Student: A tryptophan sits on a helix in this site of a bacteriocin immunity protein from Peptoniphilaceae. How does a nanobody fit around it?

Target: MRKKEKQKYFMEKLHQIYNDKNLNLTETFRKKILDQYKELSNNKTNINYASYKLYPYLRDALYDNKDSELLGDFMKIILKYRWKAYFAMILPVSFK

Starting nanobody: QVQLVESGGGMVQPGGSLRLSCAASGFTISSRIMSWVRRAPGKGPEWVSTIPPGSGDTSYADSVKGRFTISRDNAKNTLYLQMNSLKPEDTALYYCATLEEVDYGMMLHWGQGTQVTVSS

In silico complex, binder last:
Amino acid sequence: MRKKEKQKYFMEKLHQIYNDKNLNLTETFRKKILDQYKELSNNKTNINYASYKLYPYLRDALYDNKDSELLGDFMKIILKYRWKAYFAMILPVSFK
Amino acid sequence: QVQLVESGGGMVQPGGSLRLSCAASGFTISSRIMSWVRRAPGKGPEWVSTIPPGSGDTSYADSVKGRFTISRDNAKNTLYLQMNSLKPEDTALYYCATLEEVDYGMMLHWGQGTQVTVSS
């Protein structure tokens, strides 16, 4: 299932980031990661909206962790999905 | 500051083709998410297509997939929509749109639109 595979991969990245001891993450970002992980797990959100909500925190974390391949890779994922949430909030459109 | 000017609309018979253009100023289109949105008579706006910055994947509404192609020319700061196999239901005012990142989200900017009419 392509949709469920996308969500599984997204959640694995969240888990990796949350537990990476080498990352300098704010407590606010850690809470946001945990909140989005739980909401995804409970089908209360989707990866488009989670990407939209996580973007500002990831942007700031990249500034604090300039050499992190993990955060850089996750930003590519975030940028792929976040715009869909914005259009879904303002237009009668559904993304898969 | 941000300006988007659509052109290239017109009347065409079913099965025909048109290429829409959107001249952008006040920003660099290669750095922004660029989209086409259309509004058919008596209907609300409908998302058509999006091209993200860089070499990211283009996206299309199911109703146009396989018939429309979004592209950009970064040197000309111009967005395009190639529309093939046009149908009467494609009749609409077509808008070029961009998403600007702001501190707390995104702001949508629209042009004035260009009319596409598909009729025999």

Tutor: Every structure and binding effect here is computed, not measured. Numbering runs sequentially along each chain, with no antibody scheme. Substitutions are always in the nanobody, and the residues they touch are the target's.

Student: Take leucine in place of Pro52 and glutamine in place of Glu101. Pro52, in CDR2, has no steady contact; Glu101, in CDR3, hydrogen-bonds to Tyr55 and forms a salt bridge with Arg82.

Tutor: This mutant ranks worse than the start, with no reliable pose. Losing the salt bridge may matter in this background, but neither substitution is isolated.

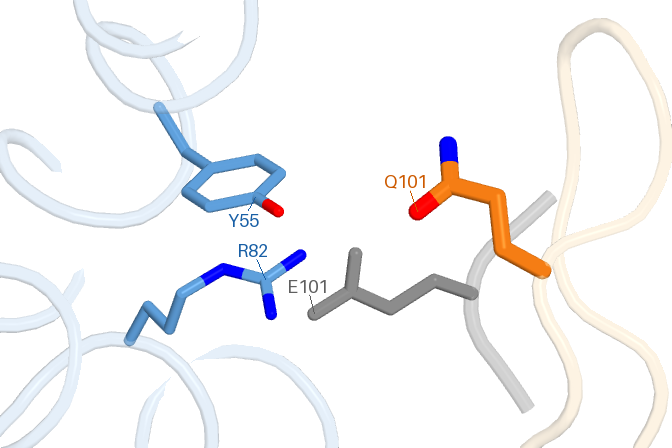
Glutamine (orange) in place of Glu101 (gray), overlaid on the earlier pose beside target Tyr55 and Arg82 (blue). Only one of the repeated predictions is pictured each time, with dashes for its possible hydrogen bonds; the description keeps to bonds found in a majority of the models.

Student: What about phenylalanine in place of Glu101, with leucine in place of Thr50, which rests on Trp83?

Tutor: A predicted loss against the start. Its placement is uncertain, so crowding by the larger side chains is only a guess.

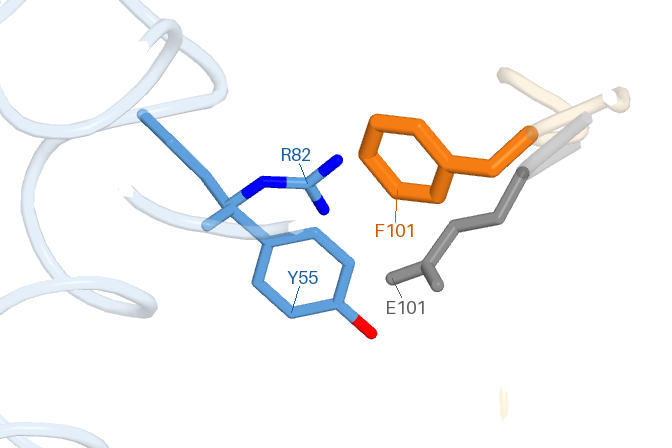
Phenylalanine in place of Glu101, overlaid near target Tyr55 and Arg82.

Student: And leucine in place of Pro52 with glycine in place of Asp103? Neither original makes steady contact.

Tutor: The modelled interface improves, making this the running best. Leu52 lies against Trp83, and Gly103 grazes Arg59. Elsewhere, nanobody Val37 reaches Leu91, and nanobody Asp62 forms a salt bridge with Lys96. Leucine plausibly buries more of the indole ring, though glycine may contribute too.

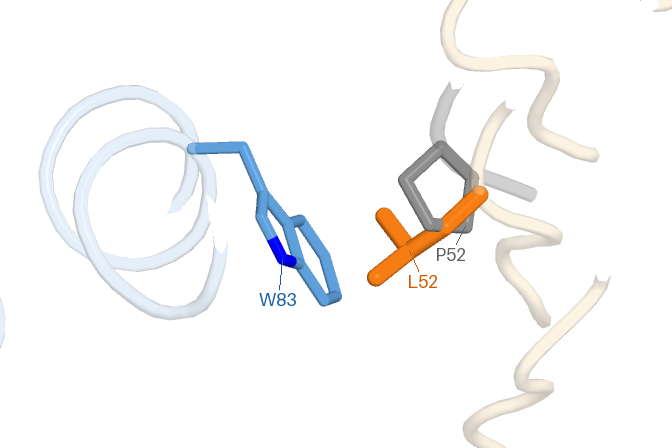
Leucine in place of Pro52, beside target Trp83.

Student: Thr50 and Leu52 now both touch Trp83. Suppose we put aspartate in place of Thr50 and tryptophan in place of Leu52?

Tutor: That ranks far worse and has no dependable pose. A buried charge or excess bulk beside the indole could be responsible.

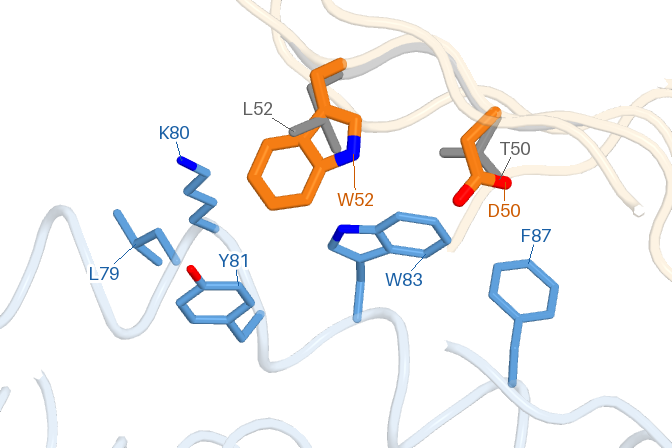
Aspartate in place of Thr50 and tryptophan in place of Leu52, overlaid near target Leu79, Lys80, Tyr81, Trp83 and Phe87.

Student: How about tyrosine in place of Ile33, CDR1's contact with Trp83, and methionine in place of Glu101, the partner of Tyr55 and Arg82?

Tutor: It is expected to be a stronger binder, and both substitutions carry forward. Tyr33 keeps the Trp83 contact and hydrogen-bonds to the Leu79 backbone, while Met101 leans on Tyr55. The new bond may help offset losing glutamate's polar contacts and two framework contacts, to target Leu91 and Val93.

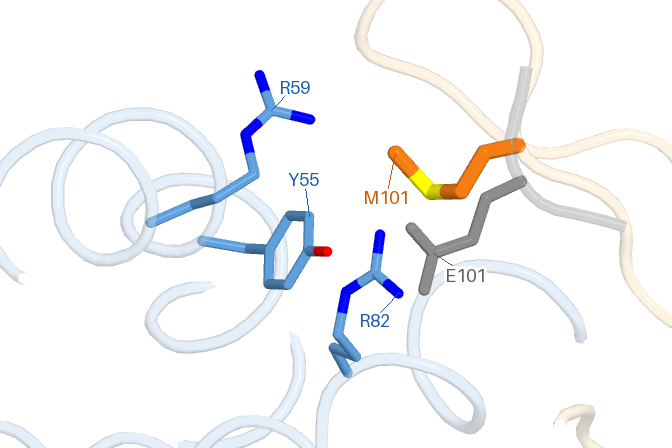
Methionine in place of Glu101, with target Tyr55, Arg59 and Arg82.

Student: Then leucine in place of that Tyr33, and glutamate in place of Leu108, which touches Tyr86, Phe87 and Ile90 from CDR3?

Tutor: A large predicted loss, with no trustworthy pose. Leucine cannot supply tyrosine's hydrogen bond, and a carboxylate probably suits that hydrophobic patch poorly.

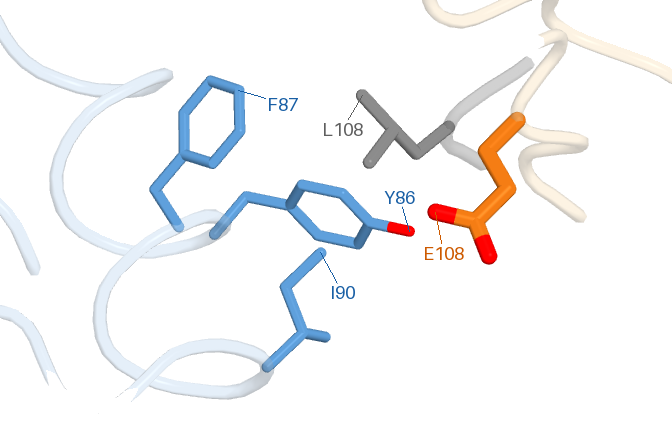
Glutamate in place of Leu108, overlaid near target Tyr86, Phe87 and Ile90.

Student: Leu99, in CDR3, nestles among Trp83, Tyr86 and Phe87. What does histidine in place of Leu99 do?

Tutor: Alone, it is predicted to be severely damaging. No clear pose emerges, but this aromatic cluster seems to need leucine's shape and nonpolar surface.

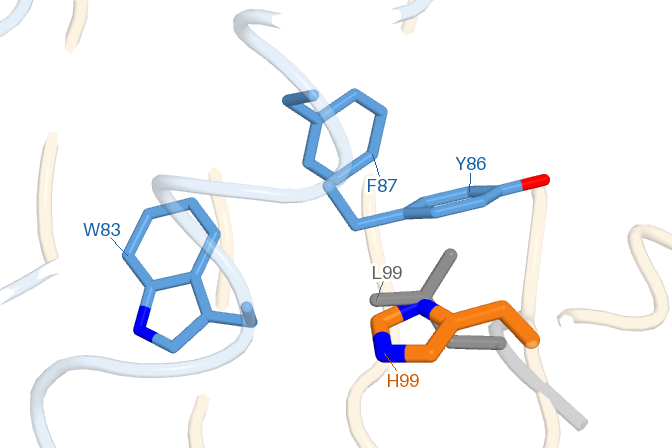
Histidine in place of Leu99, overlaid near target Trp83, Tyr86 and Phe87.

Student: And threonine in place of Met107, which only brushes Tyr86?

Tutor: It ranks about the same, so the running best stands. Threonine also just brushes Tyr86, suggesting that little depends on this side chain.

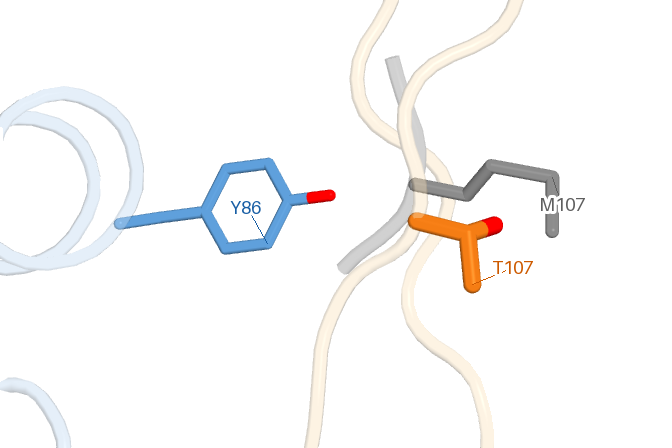
Threonine in place of Met107, beside target Tyr86.

Student: Consider leucine in place of Ser35, which meets Phe87, and tryptophan in place of Leu108, on Tyr86, Phe87 and Ile90.

Tutor: This is expected to be a much weaker binder. Its pose is unresolved; either enlargement might overfill the space around Phe87.

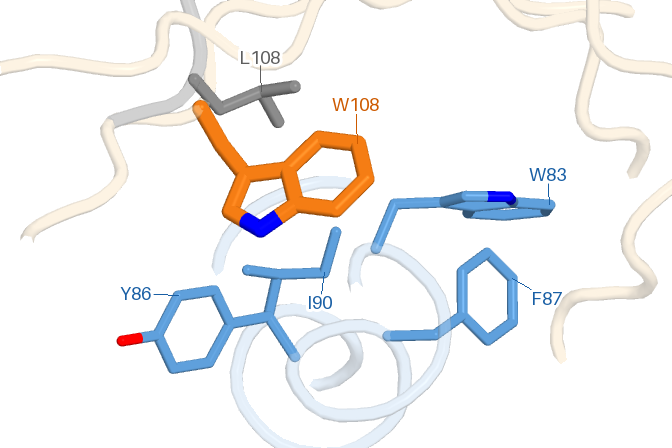
Tryptophan in place of Leu108, with target Trp83, Tyr86, Phe87 and Ile90.

Student: What of isoleucine in place of Tyr33, which bonds to Leu79, and isoleucine in place of Met107, at the edge of Tyr86?

Tutor: The modelled interface deteriorates. Ile33 still touches Trp83, Ile107 skims Tyr86, and contacts with target Arg82, Leu91 and Val93 are gained elsewhere. The missing hydrogen bond to Leu79 is the likeliest cause, though it isn't isolated.

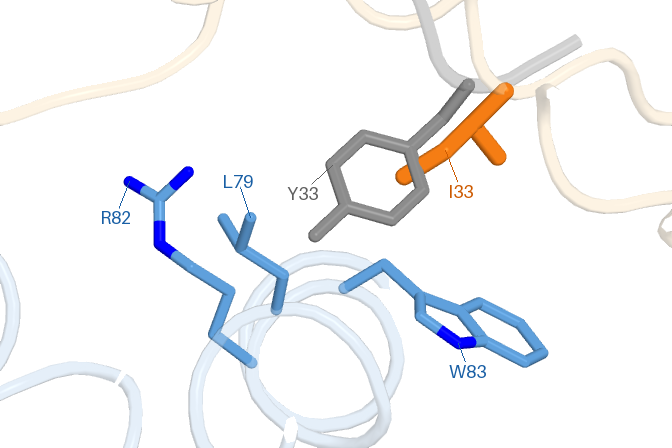
Isoleucine in place of Tyr33, with target Leu79, Arg82 and Trp83.

Student: Met101 lies against Tyr55. What happens with glutamine in place of Met101?

Tutor: A large predicted gain, giving a new running best. Gln101 stays on Tyr55 and hydrogen-bonds to Arg82, while nanobody Tyr33 and Tyr104 gain contacts with Arg82 and Tyr57, respectively. The amide probably suits arginine better than methionine's thioether does. The earlier glutamine mutant gave up glutamate and had different neighbours, so context may matter.

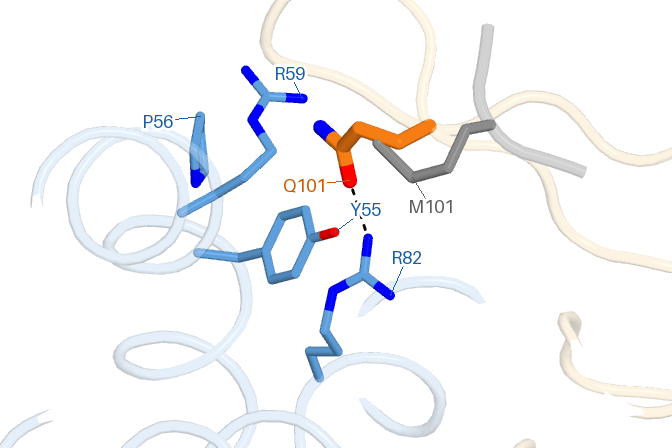
Glutamine in place of Met101, with target Tyr55, Pro56, Arg59 and Arg82.

Student: Suppose glycine in place of Ser59, which touches Trp83, comes with lysine in place of Gly103, which grazes Pro56?

Tutor: The mutant ranks far worse and cannot be placed reliably. Glycine may uncover Trp83, or lysine may disturb the CDR3 loop.

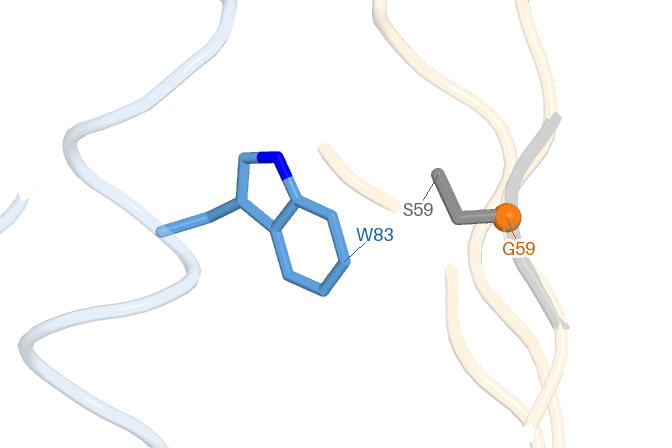
Glycine in place of Ser59, overlaid near target Trp83.

Student: And tyrosine in place of Ser35, beside Phe87, with glycine in place of Tyr104, which covers Pro56 and Tyr57?

Tutor: That pair is predicted to be very damaging. Without a settled pose, I can only suspect crowding at Phe87 or the loss of CDR3's aromatic packing.

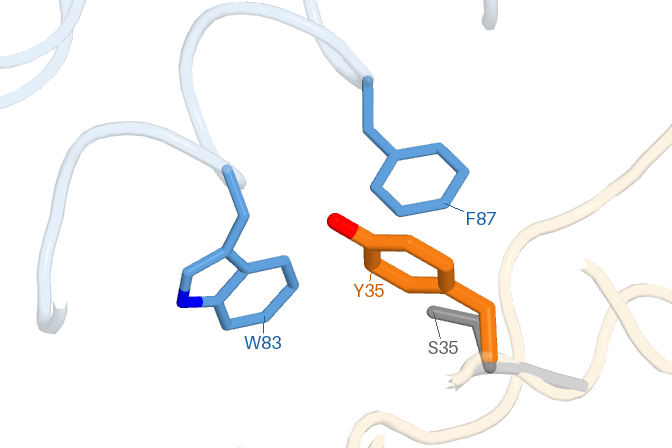
Tyrosine in place of Ser35, overlaid near target Trp83 and Phe87.

Student: How about methionine in place of Leu52, on Trp83, and tryptophan in place of Leu99, in the aromatic cluster?

Tutor: The modelled interface deteriorates sharply. Met52 shifts to Leu79 and Lys80, and Trp99 keeps only Tyr86 and Phe87, so both leave Trp83. Contacts with target Tyr52, Tyr57 and Arg82 are lost too, perhaps because extra bulk displaces the loops.

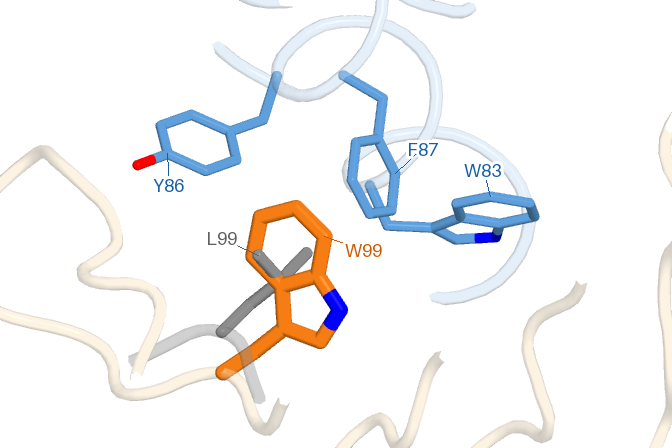
Tryptophan in place of Leu99, with target Trp83, Tyr86 and Phe87.

Student: What about phenylalanine in place of Ser35, against Phe87, and glutamine in place of Leu52, against Trp83?

Tutor: It ranks far worse. Phe35 contacts Trp83 and Phe87, but Gln52 merely skims Leu79, Lys80 and Trp83. Nanobody Leu99 loses Phe87, and nanobody Met106 loses its backbone bond to Tyr52. The ring may push Leu99 aside, while polar glutamine probably covers the indole poorly.

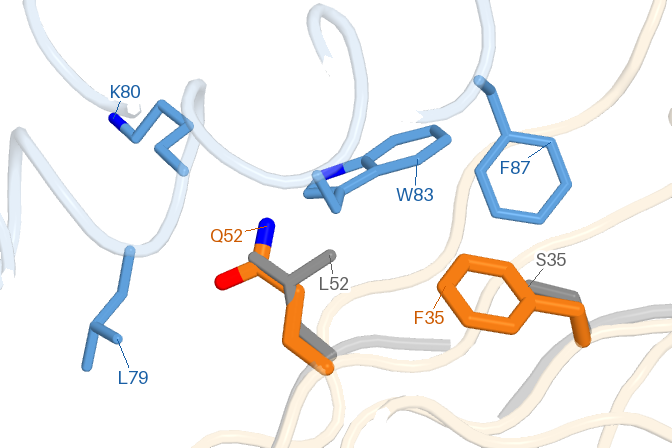
Phenylalanine in place of Ser35 and glutamine in place of Leu52, with target Leu79, Lys80, Trp83 and Phe87.

Student: And glutamine in place of Met107, with its glancing Tyr86 contact?

Tutor: It is predicted to be tolerated, ranking about level, and methionine stays. Glutamine hardly reaches Tyr86 either, consistent with a peripheral position.

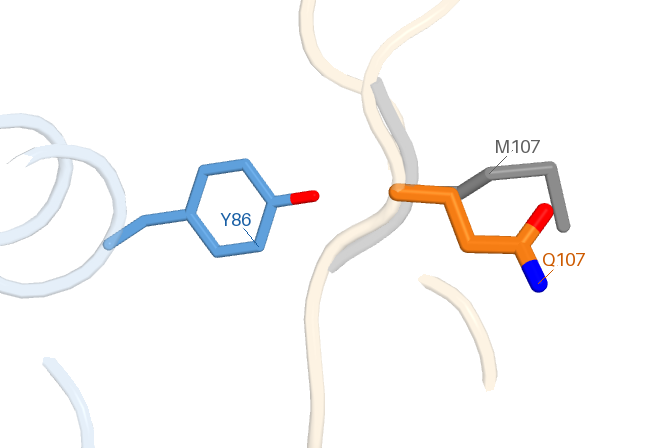
Glutamine in place of Met107, beside target Tyr86.

Student: Which design ranks highest overall?

Tutor: The one carrying Tyr33, Leu52, Gln101 and Gly103. It ranks far better than the start, and its interface is confidently predicted.

Its sequence: QVQLVESGGGMVQPGGSLRLSCAASGFTISSRYMSWVRRAPGKGPEWVSTILPGSGDTSYADSVKGRFTISRDNAKNTLYLQMNSLKPEDTALYYCATLEQVGYGMMLHWGQGTQVTVSS

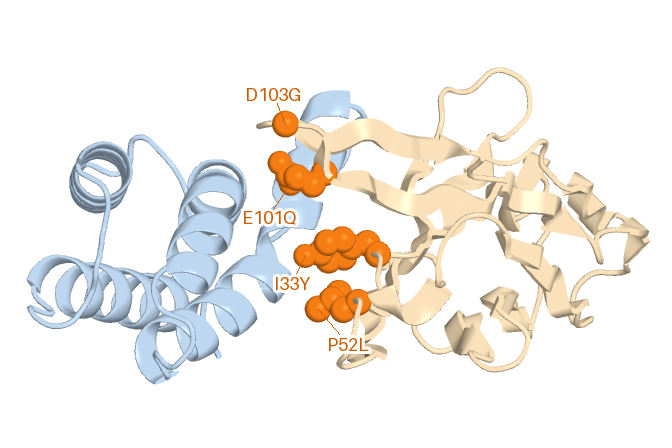
The final complex, with the target pale blue, the nanobody pale orange and side chains that differ from the start as orange spheres.

Student: So what does this target want from a binder?

Tutor: The predictions favor snug, nonpolar cover for target Trp83, Tyr86 and Phe87, supplied by nanobody Leu52, Leu99 and Leu108 alongside Trp47 and Met106. Small, neutral side chains at nanobody positions 35, 50 and 59 fit between them. Around that core, they favor Tyr33 bonding to the target's Leu79 backbone, Gln101 bonding to target Arg82, and Tyr104 lying on target Pro56 and Tyr57. Nanobody position 107 appears permissive.

They disfavor histidine at position 99 and, on evidence from paired substitutions only, charge at 50 or 108 and added bulk at 35, 50, 99 or 108.